Designing a minibinder against a Streptomyces sigma-70 region 2 domain

A helical surface that mixes aromatic and aliphatic side chains with charged ones poses a double problem: a binder must cover the nonpolar groups while leaving each nearby charge either water or a polar partner. Such a surface is the site on this target, an RNA polymerase sigma-70 region 2 domain-containing protein from Streptomyces.

Target sequence: MELSLRPRIRAGDPQAFACLFEDHAHAVYGHAVQLTEDRSTAEDVVSLTFLEAWRLRELLPDAEVSDDAGDGLRAWLFGIATNVLRNTRRSARRHRAALGVAL

Starting minibinder, 73 residues: MSEWFRTPPRRRRLGRFLASVAAEGDEDDRRAALRLIRAARGREESVRAVRDEYGGLAERFPAAFEDLLALFD

Predicted structure:
Amino acid sequence: MELSLRPRIRAGDPQAFACLFEDHAHAVYGHAVQLTEDRSTAEDVVSLTFLEAWRLRELLPDAEVSDDAGDGLRAWLFGIATNVLRNTRRSARRHRAALGVAL
Amino acid sequence: MSEWFRTPPRRRRLGRFLASVAAEGDEDDRRAALRLIRAARGREESVRAVRDEYGGLAERFPAAFEDLLALFD
Repeated sequence: MELSLRPRIRAGDPQAFACLFEDHAHAVYGHAVQLTEDRSTAEDVVSLTFLEAWRLRELLPDAEVSDDAGDGLRAWLFGIATNVLRNTRRSARRHRAALGVAL
Repeated sequence: MSEWFRTPPRRRRLGRFLASVAAEGDEDDRRAALRLIRAARGREESVRAVRDEYGGLAERFPAAFEDLLALFD
């Protein structure tokens, strides 16, 4: 399963992607909790991370680039989660600014 | 893990839902899907209200929508 998972994810196989979520969502949640200290935000980050990972699926590193298949997948997802959190913070700031102007 | 991802069946259903929306959905579908996941997590709405509010998702993703509704129990 794991040896075939990367090519299937790159090809856009929804079942391979669901397996990616099932296997790694807990680790991504733990990573997000470390970064935000807010459980509700961390749960949102998990969902957003996997939606973004789908969009970025063709950028999934080859096994040679990552340390190994398991660690490489989590490292890739953690990088996406960090970017998602940064974007969430930036979007929240712009949203509050826009609401302030509209009021 | 939080109570939302506690059991493998919940992770599988949520994973299939996200995969379907990611593969076939536009940005409006993705935003609706996130709101629906938050509603399911918080138990903020009844199944009836969810079907009324998220009818577009139910229409475009009928199997995935039913998978996620199973988490509202």

The target offers nonpolar P14, F17, F21, F50, L51 and W54, along with acidic E22, E43 and D44 and basic R55. The binder meets the site with its N-terminal loop and first two helices. Each trial makes substitutions in the current lead, the best binder so far, and is compared with it. All structures and changes in binding described here are predictions rather than measurements.

1. G15->E is predicted to bind far worse than the starting design. G15, in helix 1, only grazes target A18 and F21, and with glutamate there the binder cannot be placed reliably. A long, charged side chain probably fits poorly so close to a nonpolar surface. Glycine stays.

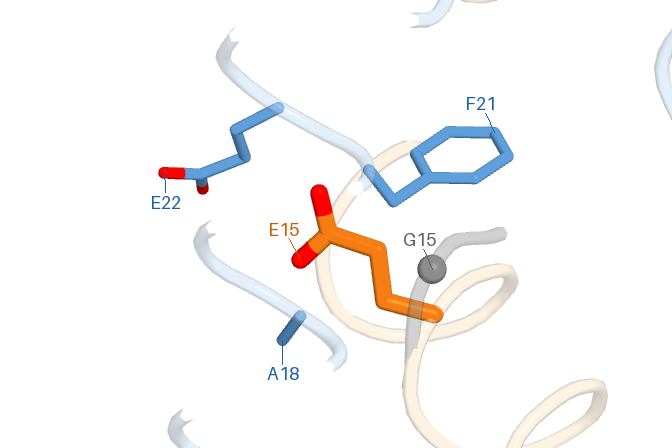
G15->E beside target A18, F21 and E22, with the old side chain gray, the new one orange and target residues blue. Dashes in these pictures mark polar contacts in a single prediction; the text goes by what most predictions agree on, which may be fewer bonds.

2. L18->I outperforms the starting design in silico. Leucine at this helix 1 position rests against target F21 and L51; isoleucine keeps both and also reaches target S47 and F50. The two are isomers, so the gain likely comes from shape, with branching nearer the backbone suiting this mostly nonpolar patch. The variant becomes the current lead.

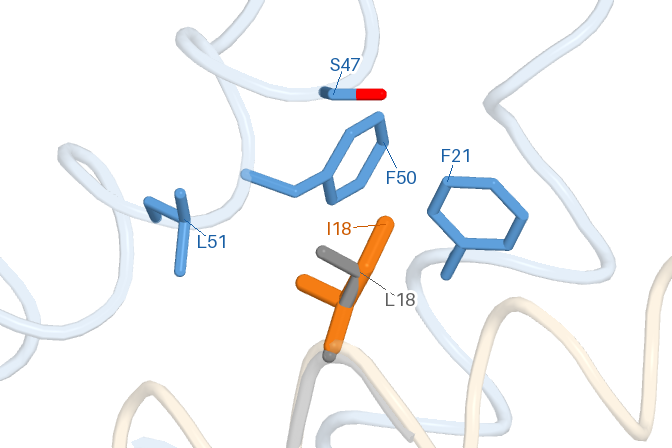
L18->I among target F21, S47, F50 and L51.

3. A22->M/R41->H underperforms badly in silico and is dropped. Binder A22, in helix 1, lies against target W54 and makes a backbone hydrogen bond to it, while R41, in helix 2, forms salt bridges with target E43 and D44. The variant has no well-defined binding mode. Methionine may crowd the tryptophan, and the shorter, mostly neutral histidine is a poor partner for carboxylates; either could be responsible.

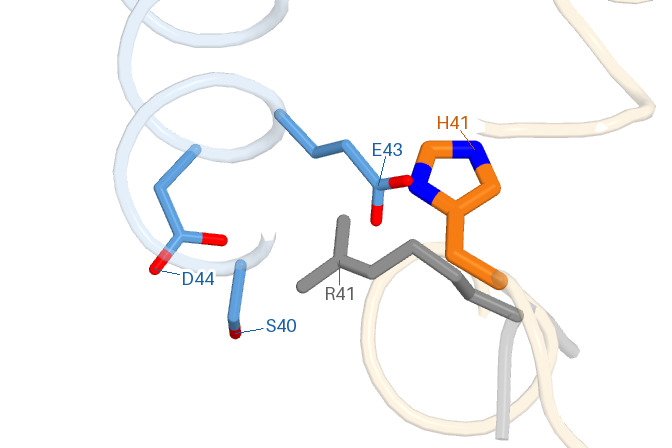
R41->H near target S40, E43 and D44.

4. A19->T/Y54->F is predicted to bind better, and both substitutions are carried forward. In helix 1, A19 touches target P14, F17 and A18, whereas threonine touches only P14 and F17. Binder position 54, in helix 3, has no consistent target contact before or after, and binder F5 loses its contact with target F21. These contacts do not explain the gain, and neither substitution can be credited alone.

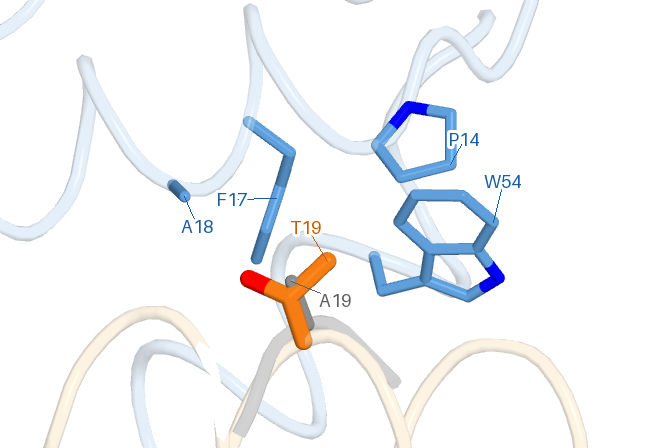
A19->T with target P14, F17, A18 and W54.

5. With R11->Y/L14->A, predicted binding is far worse, so the current lead stands. In helix 1, R11 lies along target E22 and hydrogen-bonds to its backbone, and L14 covers part of target F21. No dependable complex emerges for the variant. Tyrosine may be unable to reproduce the arginine's hydrogen bond, and alanine is probably too short to cover the ring.

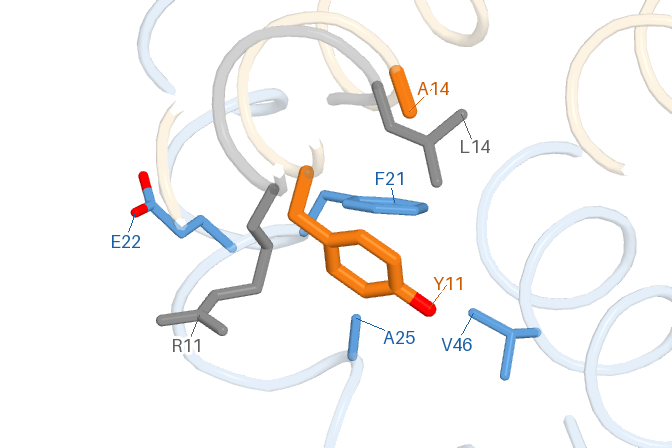
R11->Y/L14->A near target F21, E22, A25 and V46.

6. R11->Y/R12->L underperforms the current lead by a wide margin in silico. Both helix 1 arginines engage target E22, R11 at its backbone and R12 through a salt bridge. Without them, the binder's placement is uncertain, plausibly because neither neutral replacement complements the glutamate. Both arginines are retained.

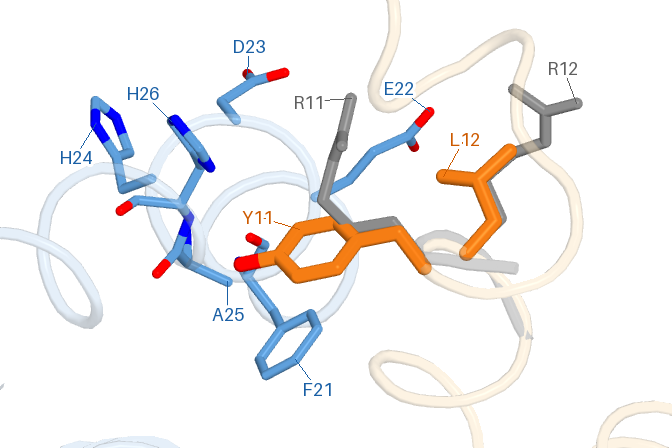
R11->Y/R12->L, overlaid on the earlier design's pose, near target F21, E22, A25 and H26.

7. T19->I/R41->L is predicted to bind worse and is set aside. Isoleucine keeps the threonine's contacts with target P14 and F17 and adds target W54. Leucine still touches target E43 but cannot make the arginine's salt bridges to target E43 and D44. The lost charge pairing is the likelier cause, although the isoleucine's own effect is unknown.

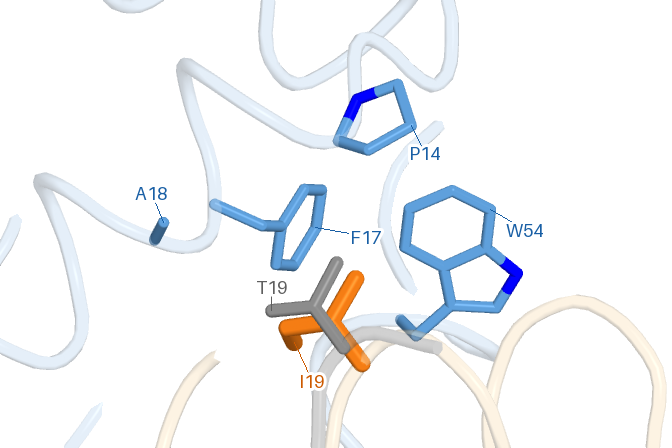
T19->I with target P14, F17, A18 and W54.

8. In silico, G15->V/R41->Q greatly underperforms the current lead, which is kept. The variant finds no convincing position on the target. Valine adds branched bulk where glycine skims target A18 and F21, and glutamine removes the charge that pairs with target E43 and D44. Crowding at binder position 15 would also fit trial 1, but here the two effects cannot be separated.

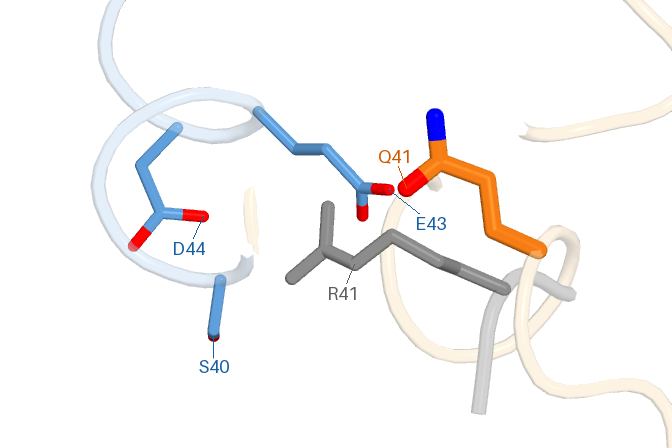
R41->Q beside target S40, E43 and D44.

9. A22->L/A23->V is predicted to bind much worse. These helix 1 alanines both sit against target W54, and A22 also meets target L51. Enlarging them leaves the complex poorly defined. The replacements are nonpolar too, so lack of room is the more plausible difficulty. The alanines remain.

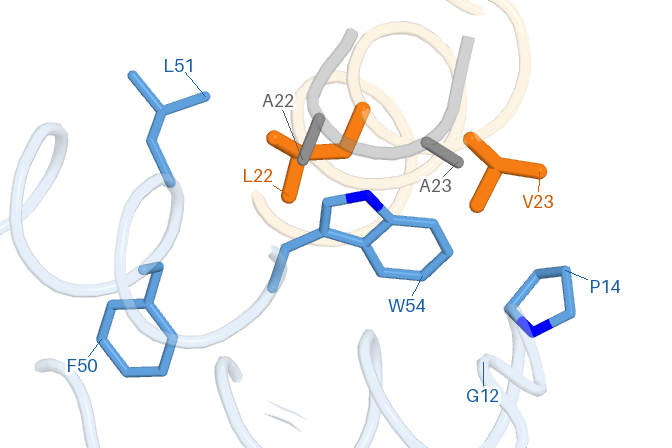
A22->L/A23->V near target P14, F50, L51 and W54.

10. R30->V/R41->N underperforms severely in silico and is discarded. R30, in helix 2, lies near the like charge of target R55, but it also presses against target L51 and R55 and hydrogen-bonds to the L51 backbone. The variant yields no trustworthy arrangement. Valine would relieve any repulsion at the cost of that hydrogen bond, while asparagine would forfeit the salt bridges to target E43 and D44.

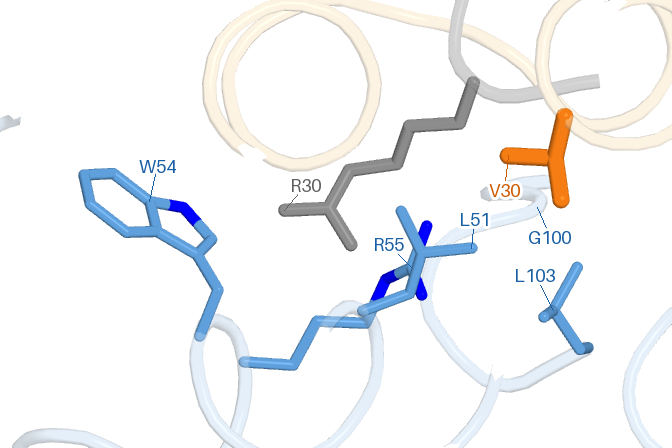
R30->V beside target L51, W54 and R55.

11. W4->M/G42->D outperforms the current lead in silico and replaces it. Binder position 4, in the loop, only brushes target E43 as either residue, and position 42, in helix 2, makes no persistent target contact in either form. Elsewhere, binder S2 gains packing against target Y29 and E43. The loop may settle more closely on the target, though which substitution helps is unresolved.

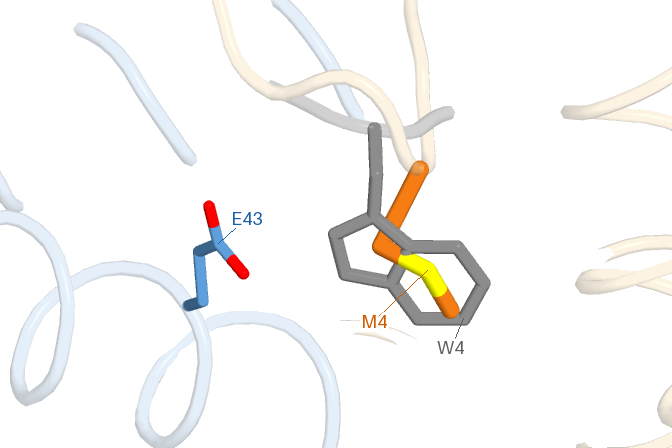
W4->M next to target E43.

12. For R38->Y/R41->K, predicted binding is far worse. In helix 2, R38 forms a salt bridge with target D44, while R41 pairs with target E43 and D44 and hydrogen-bonds to target S40. The variant's orientation is unclear. Tyrosine removes a charge, and lysine, though positive, may not serve several partners as arginine's broad guanidinium group does. Neither is adopted.

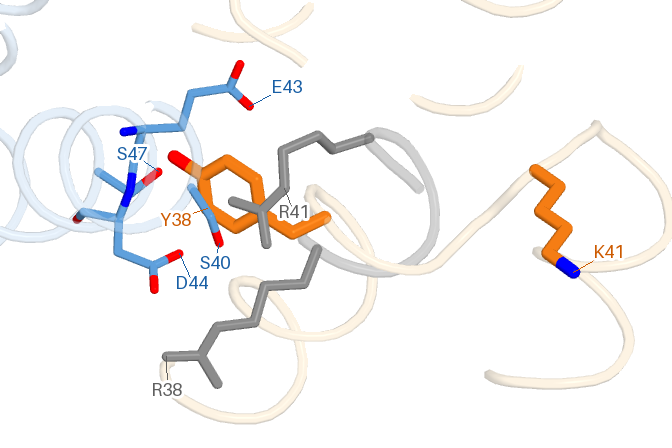
R38->Y/R41->K, overlaid on the earlier design's pose, with target S40, E43, D44 and S47.

13. I18->L/T19->A, which restores two starting residues, underperforms heavily in silico. Leucine gives up target S47 and F50, while alanine regains target A18. Binder A22 recovers its backbone hydrogen bond to target W54, but binder A22 and R30 lose packing with target L51, and binder F5 with target A25. The result agrees with trial 2 and suggests that this pair influences how the wider interface seats. I18 and T19 stay.

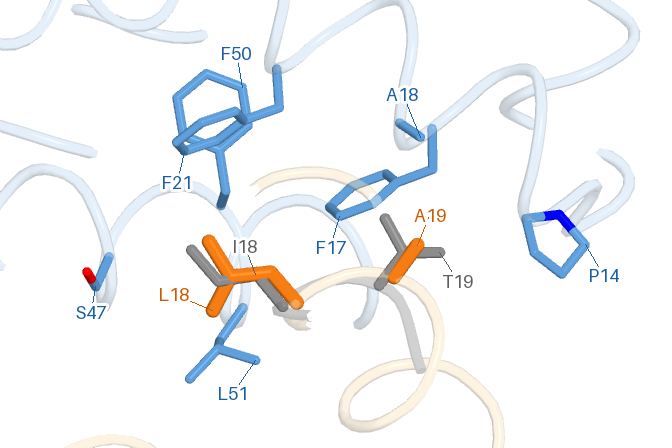
I18->L/T19->A among target P14, F17, F21, S47, F50 and L51.

14. R11->L/A23->T is predicted to bind far worse and is not kept. The binder shifts: position 11 leaves target E22 for target Y29 and V46, and threonine touches target P14 and F17 as well as W54. Other helix 1 contacts appear, but binder S2 loses target Y29 and E43, including its hydrogen bond. The new contacts apparently do not repay those lost at target E22 and along the loop.

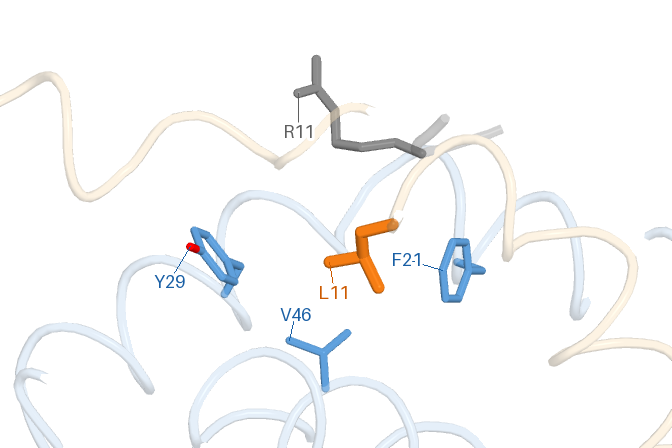
R11->L, with the old binder overlaid on the new pose, near target F21, Y29 and V46.

15. S2->A/I37->T underperforms by a large margin in silico, leaving the current lead unchanged. In the loop, alanine still touches target Y29 and E43 but loses serine's hydrogen bond to E43. Position 37, in helix 2, scarcely meets target S47 before or after. Binder I18 also loses target S47 and F50, and binder F5 loses target A25. The missing hydroxyl, looser packing around the smaller threonine, or both may be responsible.

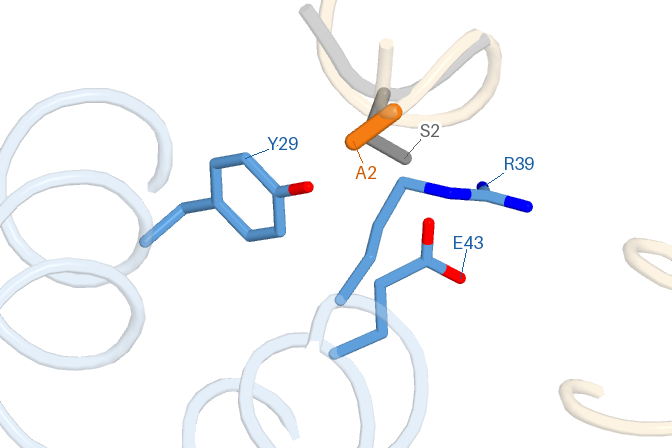
S2->A with target Y29, R39 and E43.

16. L14->M/R38->I is predicted to bind much worse and is rejected. Binder L14 rests on target F21 and binder R38 pairs with target D44; the variant cannot be positioned with any certainty. Isoleucine cannot form that salt bridge, and flexible methionine may fit the ring less well, but their shares of the loss are unknown.

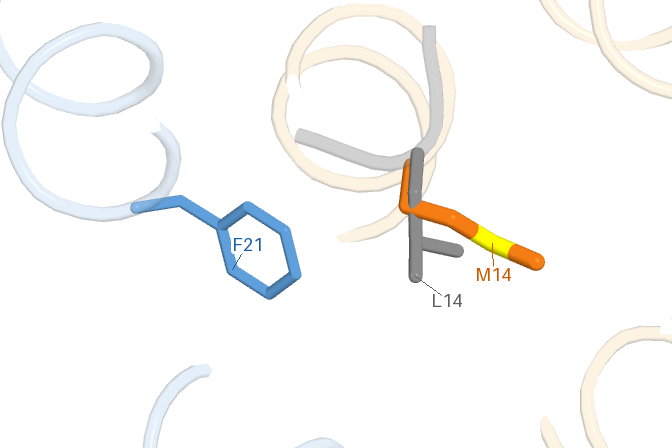
L14->M, overlaid on the earlier design's pose, beside target F21.

The best design overall comes from trial 11. It carries W4->M/L18->I/A19->T/G42->D/Y54->F and is predicted to bind far better than the starting design.

Final sequence: MSEMFRTPPRRRRLGRFITSVAAEGDEDDRRAALRLIRAARDREESVRAVRDEFGGLAERFPAAFEDLLALFD

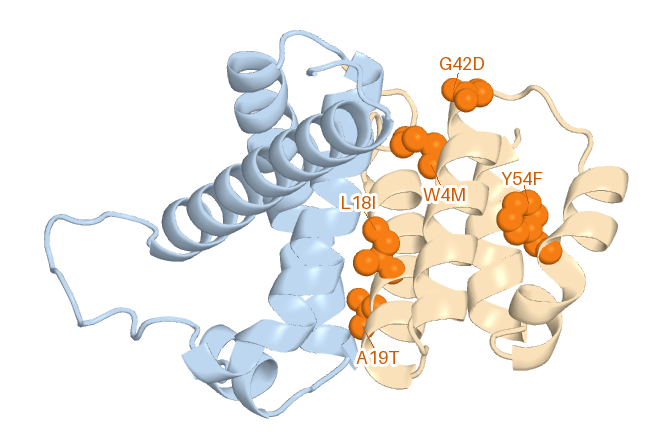
The final complex, with the target pale blue, the binder pale orange and side chains that differ from the start as orange spheres.

The predictions favor a closely fitted, largely nonpolar face on helix 1. Binder I18, against target F21, S47, F50 and L51, is the only improvement isolated by a single substitution. Around it, the favored design has L14 on target F21, T19 on target P14 and F17, and small residues at positions 15, 22 and 23. Binder F5 and L34 extend the nonpolar contact but are untested.

Around this core, the predictions favor arginines facing the acids: binder R11 and R12 at target E22, R38 at target D44, and R41 at target E43 and D44. They also favor keeping the hydrogen bonds from binder S2 to target E43 and from binder R30 to the backbone of target L51. Most of these preferences rest on paired substitutions, so they are less certain individually. The changes to avoid, on this computed evidence, are adding bulk where helix 1 approaches the target closely, trading polar partners for extra nonpolar contact, and assuming that a similar side chain will fit equally well.